# A minibinder against Nitrospirota cytochrome c

An arginine sits between the cysteines of the CXXCH heme-attachment motif in cytochrome c from Nitrospirota. It belongs to a largely helical site where basic side chains surround a patch of leucines.

Target sequence: MSRRIIFFAVLTLAMSSNSITLGADKEAPQNLIIKEMVALDKAFKTTIDAVVLNRLDKIVPAFEDVHRVREEVEKTIKEGKKIALPKNQERFKLFVSLDNRFHKEAEILMESAKKNHIGRVQKQTNRLLGLCVRCHTMFRK

Starting minibinder, 73 residues: SAQELTDLQDKLEMIQVDLDLTGPGEDPERRAELIAAALAIADQLIEAAGDDRKRRRQLEDQRRRLRAMRRAL

The two are predicted to dock like this:
């Protein structure tokens, strides 16, 4: 029973190979990376303002949209879908590695902000900027 | 293969990210390990670059900077 179901699914996949670019797949991958970059840009600018104005309480809320968009991006990548990059598509694994590192350092930033630890917040803000610049140098036109 | 060389280049870039994000006094044993790994990858990429003089020079410059980091430990 299960072997026949698997065999039928394989045949269905082969028959639909010519229509790989159905509309649903077009909407998800590229729009999600743009959404993530917009959310990250907003969160980072808010973080800089928070540091300058000594309003560290604003940092954690600034990353709420980032978390939402990242869950969608992680789901898309987990499903094996490729996300189009503006350039250097062959280095997509590096893009994912830099994105993961950014979010790891952002978690440390948020924990430091919860503790009202301005010196560590400044350090993490500088690290995030360095990751932004490196990613943009390699992947933004 | 071209993919294998790209994977090596990507690994070198992420090691360089780790080195750039940490200070020279932070965890010097970890930094020594990262520098050694980066130098081994750089040597492989230089060998693979062959007659591509521009790429070879870029990698040799990176190797020189890594050796300078090692000396500063």
């Amino acid at each position: 029973m299960s072997r026949r179901i698997i065999f039928f699914a394989v045949l269905t996949l082969a028959m639909s190979s010519n229509s790989i670019t159905l509309g649903a797949d077009k909407e998800a991958p590229q729009n999600l990376i743009i959404k993530e970059m917009v959310a990250l840009d907003k969160a980072f600018k808010t973080t800089i303002d928070a540091v300058v104005l000594n309003r560290l309480d604003k940092i954690v809320p600034a990353f709420e949209d980032v978390h939402r968009v990242r869950e969608e991006v992680e789901k898309t990548i987990k499903e094996g879908k490729k996300i189009a990059l503006p350039k250097n598509q062959e280095r997509f694994k590096l893009f994912v590695s830099l994105d993961n590192r950014f979010h790891k350092e952002a978690e440390i930033l948020m924990e430091s902000a919860k503790k009202n630890h301005i010196g560590r917040v400044q350090k993490q803000t500088n690290r995030l900027l360095g990751l932004c610049v490196r990613c943009h140098t390699m992947f933004r036109k | 293969s071209a993919q294998e060389l790209t994977d090596l280049q990507d690994k070198l870039e992420m090691i360089q990210v780790d080195l750039d994000l940490t200070g020279p006094g932070e965890d010097p044993e970890r930094r020594a390990e990262l520098i050694a790994a980066a130098l081994a990858i750089a040597d492989q990429l230089i060998e693979a670059a062959g007659d591509d003089r521009k790429r070879r020079r870029q990698l040799e410059d990176q190797r020189r900077r890594l050796r300078a980091m090692r000396r500063a430990l």

All structures and binding outcomes here come from computation, and none is measured.

That arginine is the target's R134. The binder lays its first helix across the target's L94, L98 and L131, with acidic residues reaching R91, R101 and R134. The following loop meets the target's K123 and R127. Each round mutates the binder and is compared with the template, the best design so far.

## Along the first helix

In round 1, D10→N is predicted to be neutral. The binder's aspartate forms a salt bridge with the target's R91 and rests against L94. Asparagine keeps the L94 contact and hydrogen-bonds to R91 instead, so the charge appears dispensable. The template is unchanged.

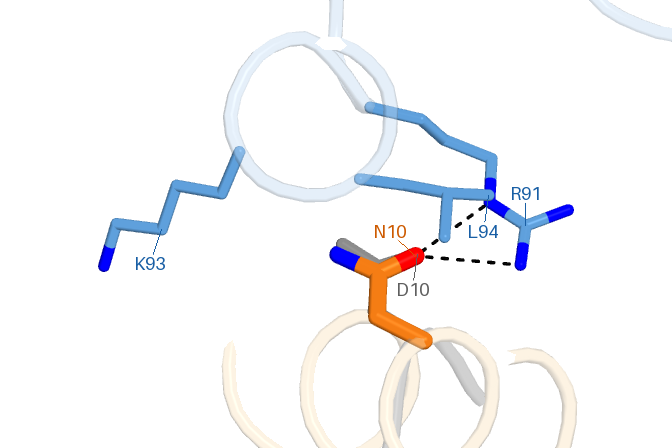
D10→N beside the target's R91, K93 and L94, with the old side chain gray, the new one orange and target residues blue. Throughout, dashed lines are the polar contacts of just the one model drawn; the description keeps to bonds found in a majority of the models.

Round 2 combines Q9→W/E13→N/L21→D and is predicted to be deleterious. In the template, Q9 grazes the target's R91, E13 pairs with R134 and lies against L94, and L21 contacts R101, R127 and L131. The variant has no reliable placement. Lost charge pairing and nonpolar contact are plausible causes, but the mutations cannot be separated.

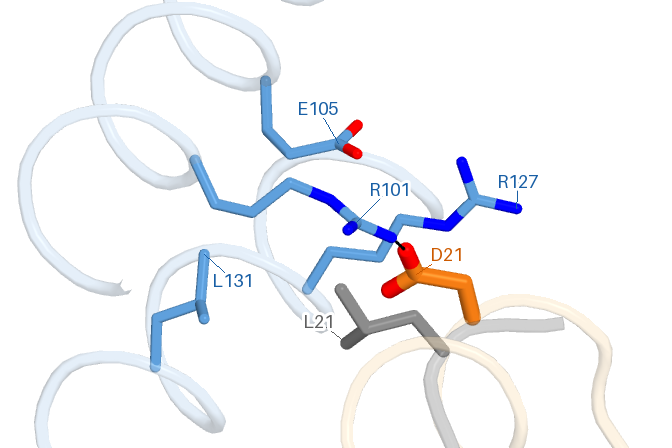
L21→D with the target's R101, E105, R127 and L131.

Q16→T, in round 3, is predicted to be neutral. Threonine hydrogen-bonds to the target's R134, which glutamine only brushes. The bond may add little because the binder's E13 and D20 already engage that arginine.

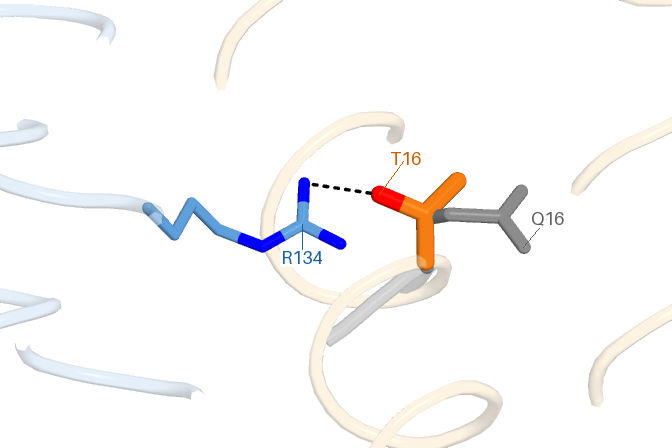
Q16→T next to the target's R134.

## The loop and third helix

For round 4, G25→D/M69→L is predicted to be neutral. Neither binder position, 25 in the loop or 69 in the third helix, holds a lasting target contact before or after, which fits the lack of effect.

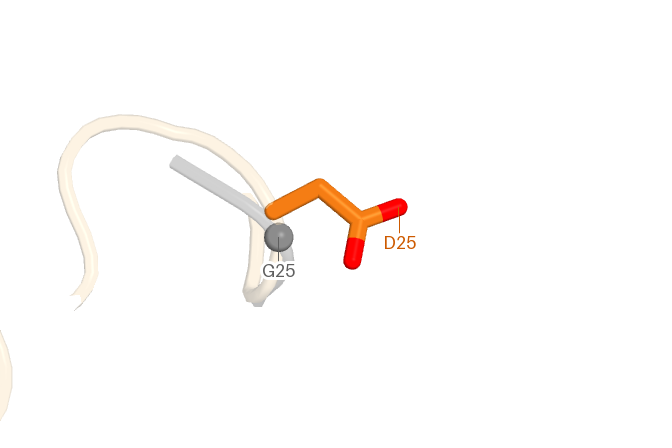
G25→D, with no target residue near enough to draw.

## The leucine patch and its borders

Round 5 tests M14→L, which is predicted to be neutral. Methionine lies against the target's L94, S97 and L98. The shorter leucine no longer reaches L98, but apparently covers enough of the patch. M14 stays.

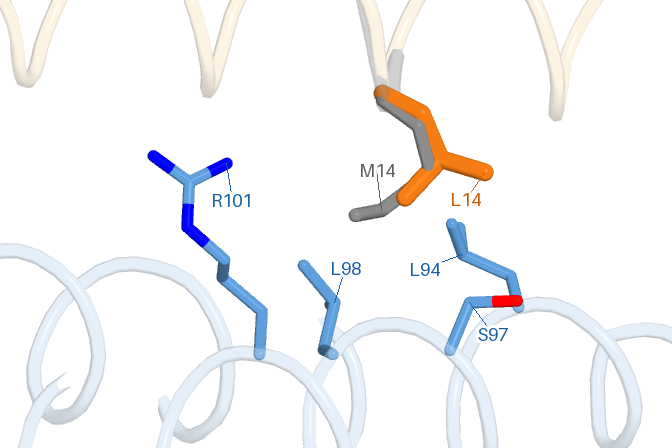
M14→L among the target's L94, S97, L98 and R101.

E13→L/M14→P/E26→D, in round 6, is predicted to be strongly deleterious. No dependable pose emerges. Leucine cannot reproduce E13's salt bridge to the target's R134, proline tends to disrupt a helix, and aspartate shortens the loop's reach toward K123 and R127. Any of these could contribute.

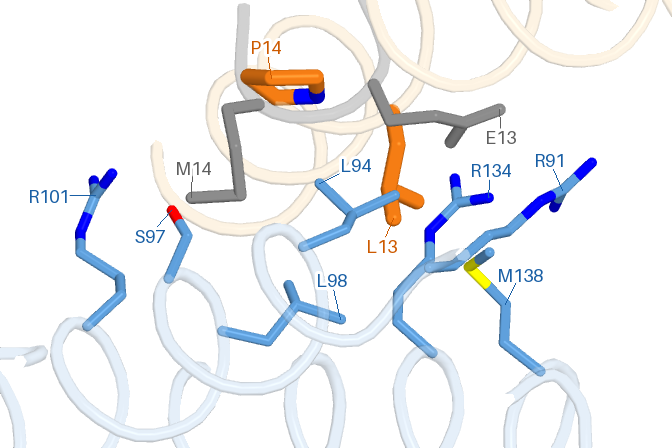
E13→L/M14→P facing the target's L94, S97, L98 and R134.

In round 7, Q9→A/Q16→G is predicted to be beneficial. Both glutamines make only glancing contact. Afterward, the backbone of A9 hydrogen-bonds to the target's R91, while G16 remains marginal at R134. The binder's E13 gains contact with M138, and its L21 loses L131. Smaller side chains may let the helix settle differently, though neither mutation is tested alone. Both enter the template.

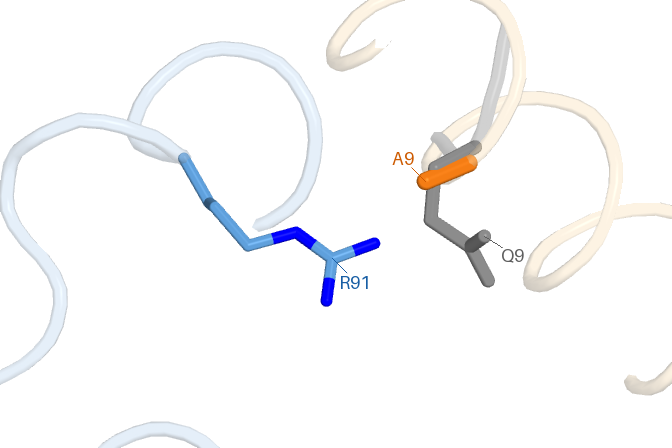
Q9→A beside the target's R91.

## Around R101, R127 and R134

Round 8 makes L21→F, and it is predicted to be beneficial. In this template, leucine touches the target's R101, E105 and R127, with a backbone hydrogen bond to R127. Phenylalanine keeps these and reaches L131. The binder's V17 also gains R101 and L131, while E13 loses M138. A flat ring probably suits the space between the long arginine side chains. F21 is carried forward.

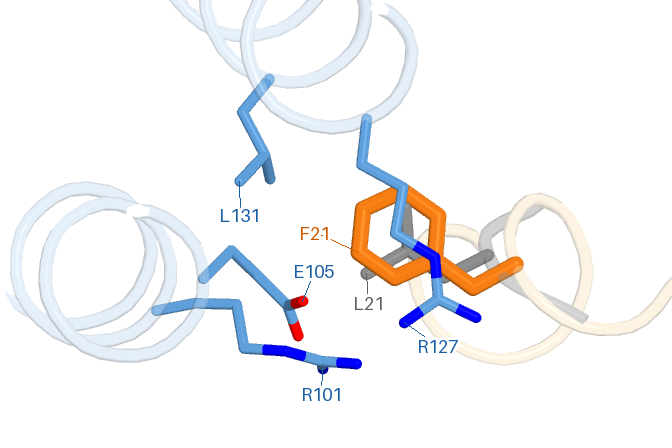
L21→F among the target's R101, E105, R127 and L131.

D18→G, alone in round 9, is predicted to be strongly deleterious. It removes the side chain that forms a salt bridge with the target's R101, and the binder can no longer be placed with confidence. That pair likely anchors the helix, although glycine's flexibility may also cost something.

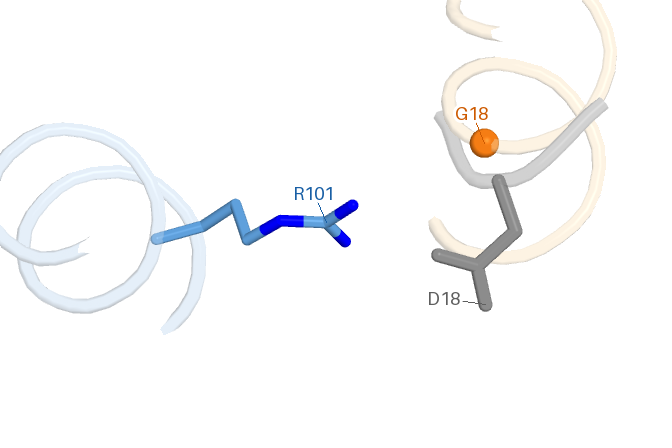
D18→G near the target's R101, with the variant overlaid on the earlier pose.

In round 10, D20→W is predicted to be deleterious. Tryptophan gives up the salt bridge to the target's R134, instead lying against G130 and hydrogen-bonding to the backbone of R127. The binder's E13 regains M138, and E26 recovers a lapsed salt bridge to R127. However, G16 loses the backbone hydrogen bond it by now makes to R134. The new contacts seem not to repay the looser hold on this arginine.

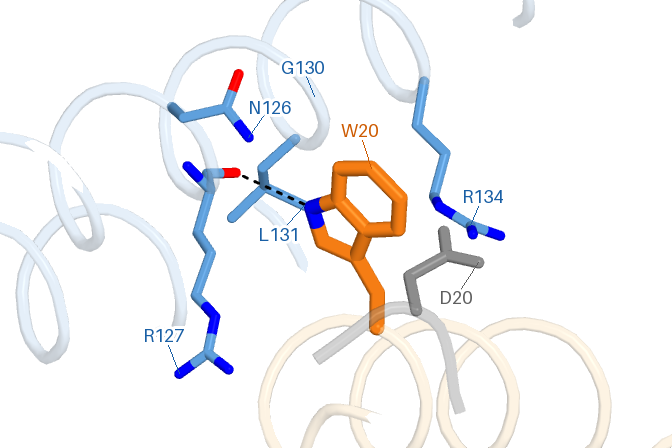
D20→W near the target's R127, G130, L131 and R134.

Round 11 brings D10→N/L19→I/F21→H, which is predicted to be beneficial. N10 again trades the salt bridge with the target's R91 for a hydrogen bond, and position 19 stays off the interface. Histidine loses L131 but hydrogen-bonds to R101, keeping the E105 and R127 contacts. A polar ring may suit these charged neighbors. Since D10→N was neutral earlier, H21 is a reasonable explanation, but it is not isolated. All three join the template.

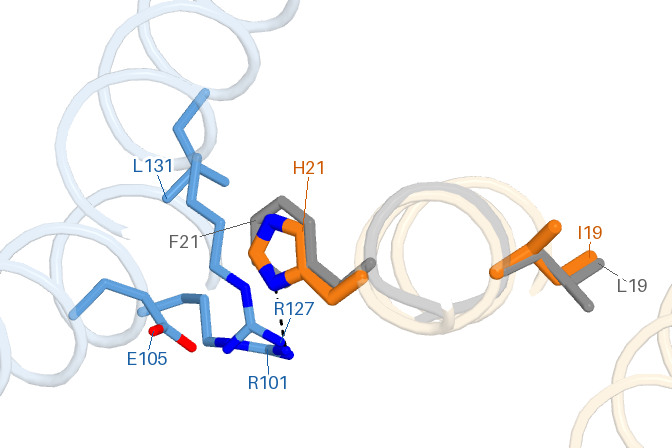
F21→H/L19→I with the target's R101, E105, R127 and L131.

## Across the contact face

N10→R/E13→K/D18→V, in round 12, is predicted to be strongly deleterious. These binder positions engage the target's R91, R134 and R101, respectively, and the variant finds no convincing pose. It removes acids and brings positive charge to a basic surface, so repulsion is plausible. Round 9 suggests that losing D18 could be enough.

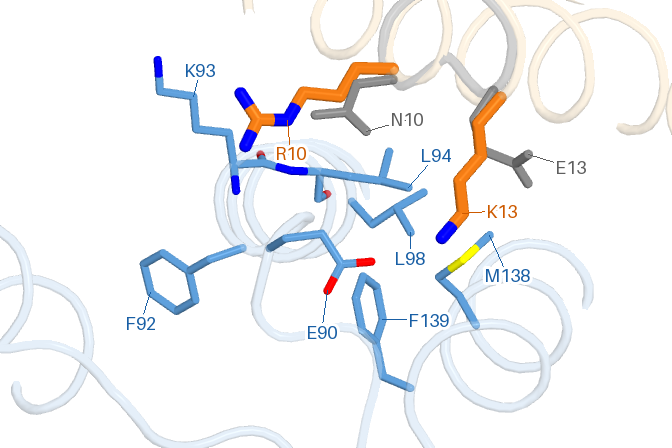
N10→R/E13→K near the target's K93, L94, L98 and M138, with the variant overlaid on the earlier pose.

Round 13 pairs M14→K/V17→S and is predicted to be strongly deleterious. M14 covers the target's L94, S97 and L98, while V17 fits against R101, L131 and R134. With a charged and a small polar residue in their place, the pose becomes uncertain, probably because the interface loses its hydrophobic center.

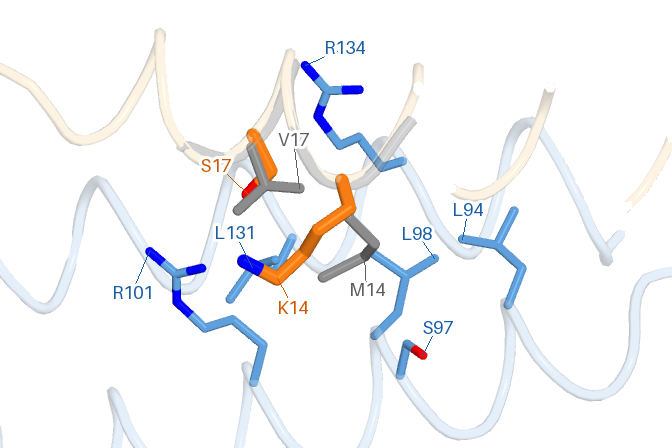
M14→K/V17→S facing the target's L94, L98, L131 and R134, with the variant overlaid on the earlier pose.

In round 14, A9→G/D20→L is predicted to be strongly deleterious. G9 keeps the backbone hydrogen bond to the target's R91. L20 only skims R134, and the binder's G16 loses its bond to that arginine, as in round 10. This points toward D20, though glycine at 9 may also weaken the helix.

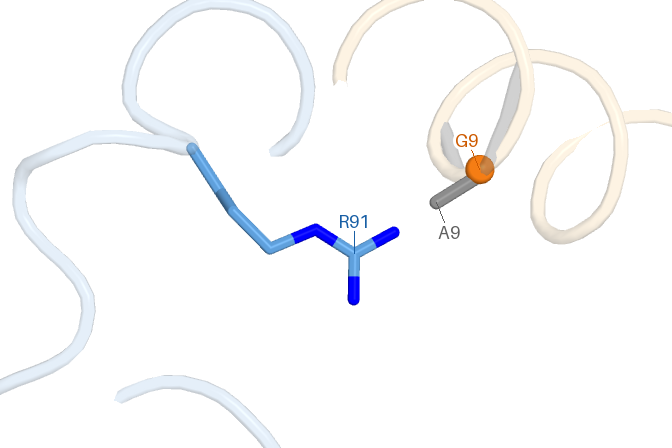
A9→G beside the target's R91.

A9→L/N10→Q/E26→Q, in round 15, is predicted to be strongly deleterious. Positions 9 and 10 both lose their hydrogen bonds to the target's R91, with Q10 instead bonding to S97 and touching K93 and L94. In the loop, Q26 gives up the salt bridge to K123. Loosening both ends of the interface may explain the decline.

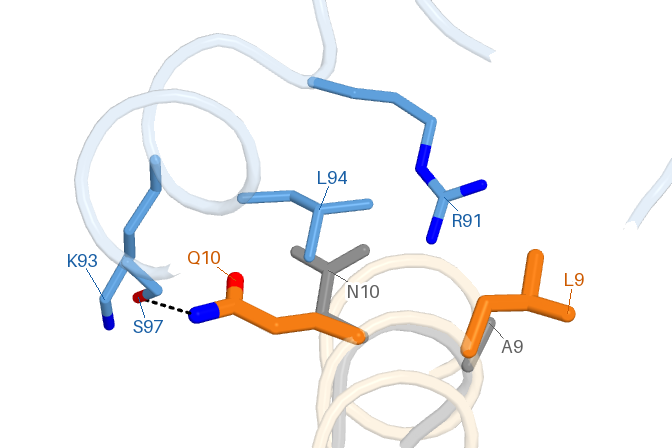
A9→L/N10→Q near the target's R91, K93, L94 and S97, with the old binder overlaid on the new pose.

For round 16, G16→Q/D20→T/H21→Q is predicted to be deleterious. The backbone bond from 16 and the salt bridge from 20 both dwindle to faint contact with the target's R134. Q21 keeps the hydrogen bonds to R101 and R127 but loses E105. Weaker engagement of R134 is again a likely contributor.

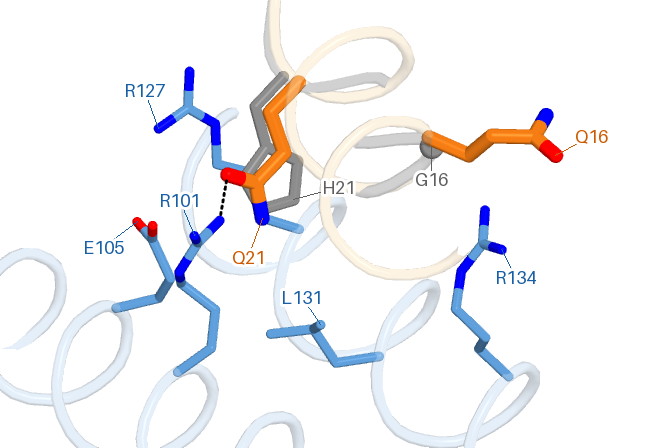
G16→Q/H21→Q with the target's R101, E105, R127 and R134.

## What the site favors

The best design is the round 11 template, carrying Q9→A/D10→N/Q16→G/L19→I/L21→H. It is predicted to bind far better than the start, with a confidently modelled interface.

Final sequence: SAQELTDLANKLEMIGVDIDHTGPGEDPERRAELIAAALAIADQLIEAAGDDRKRRRQLEDQRRRLRAMRRAL

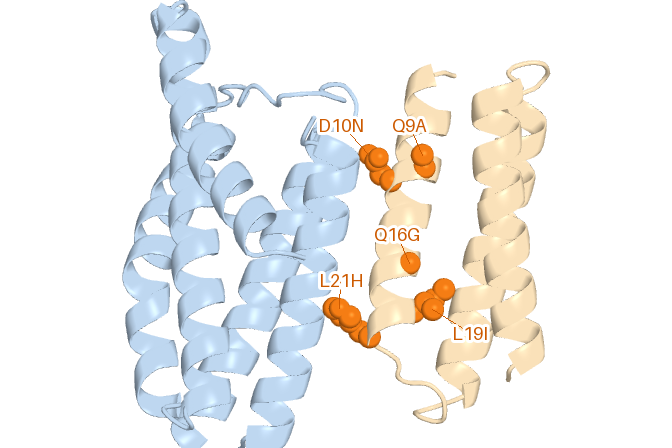
The final complex, with the target pale blue, the binder pale orange and side chains that differ from the start as orange spheres.

The predictions favor a helix with a hydrophobic center and acidic flanks. Binder positions 14 and 17 cover the target's leucines, with methionine or leucine at 14 and valine at 17. Single mutations support keeping D18 against the target's R101 and D20 against R134. The binder's E13 and E26 pair with R134 and K123, though they are only tested alongside other changes.

At binder position 21, the predictions favor a ring between the target's R101 and R127: phenylalanine improves on leucine, and histidine appears in the best design. Alanine at 9 and glycine at 16 are favored as a pair, with their backbones bonding to R91 and R134. Position 10 accepts aspartate or asparagine.

The changes to avoid are those found in the poorer models: removing the acids, adding positive charge to the contact face, making its center polar, or putting proline in the helix.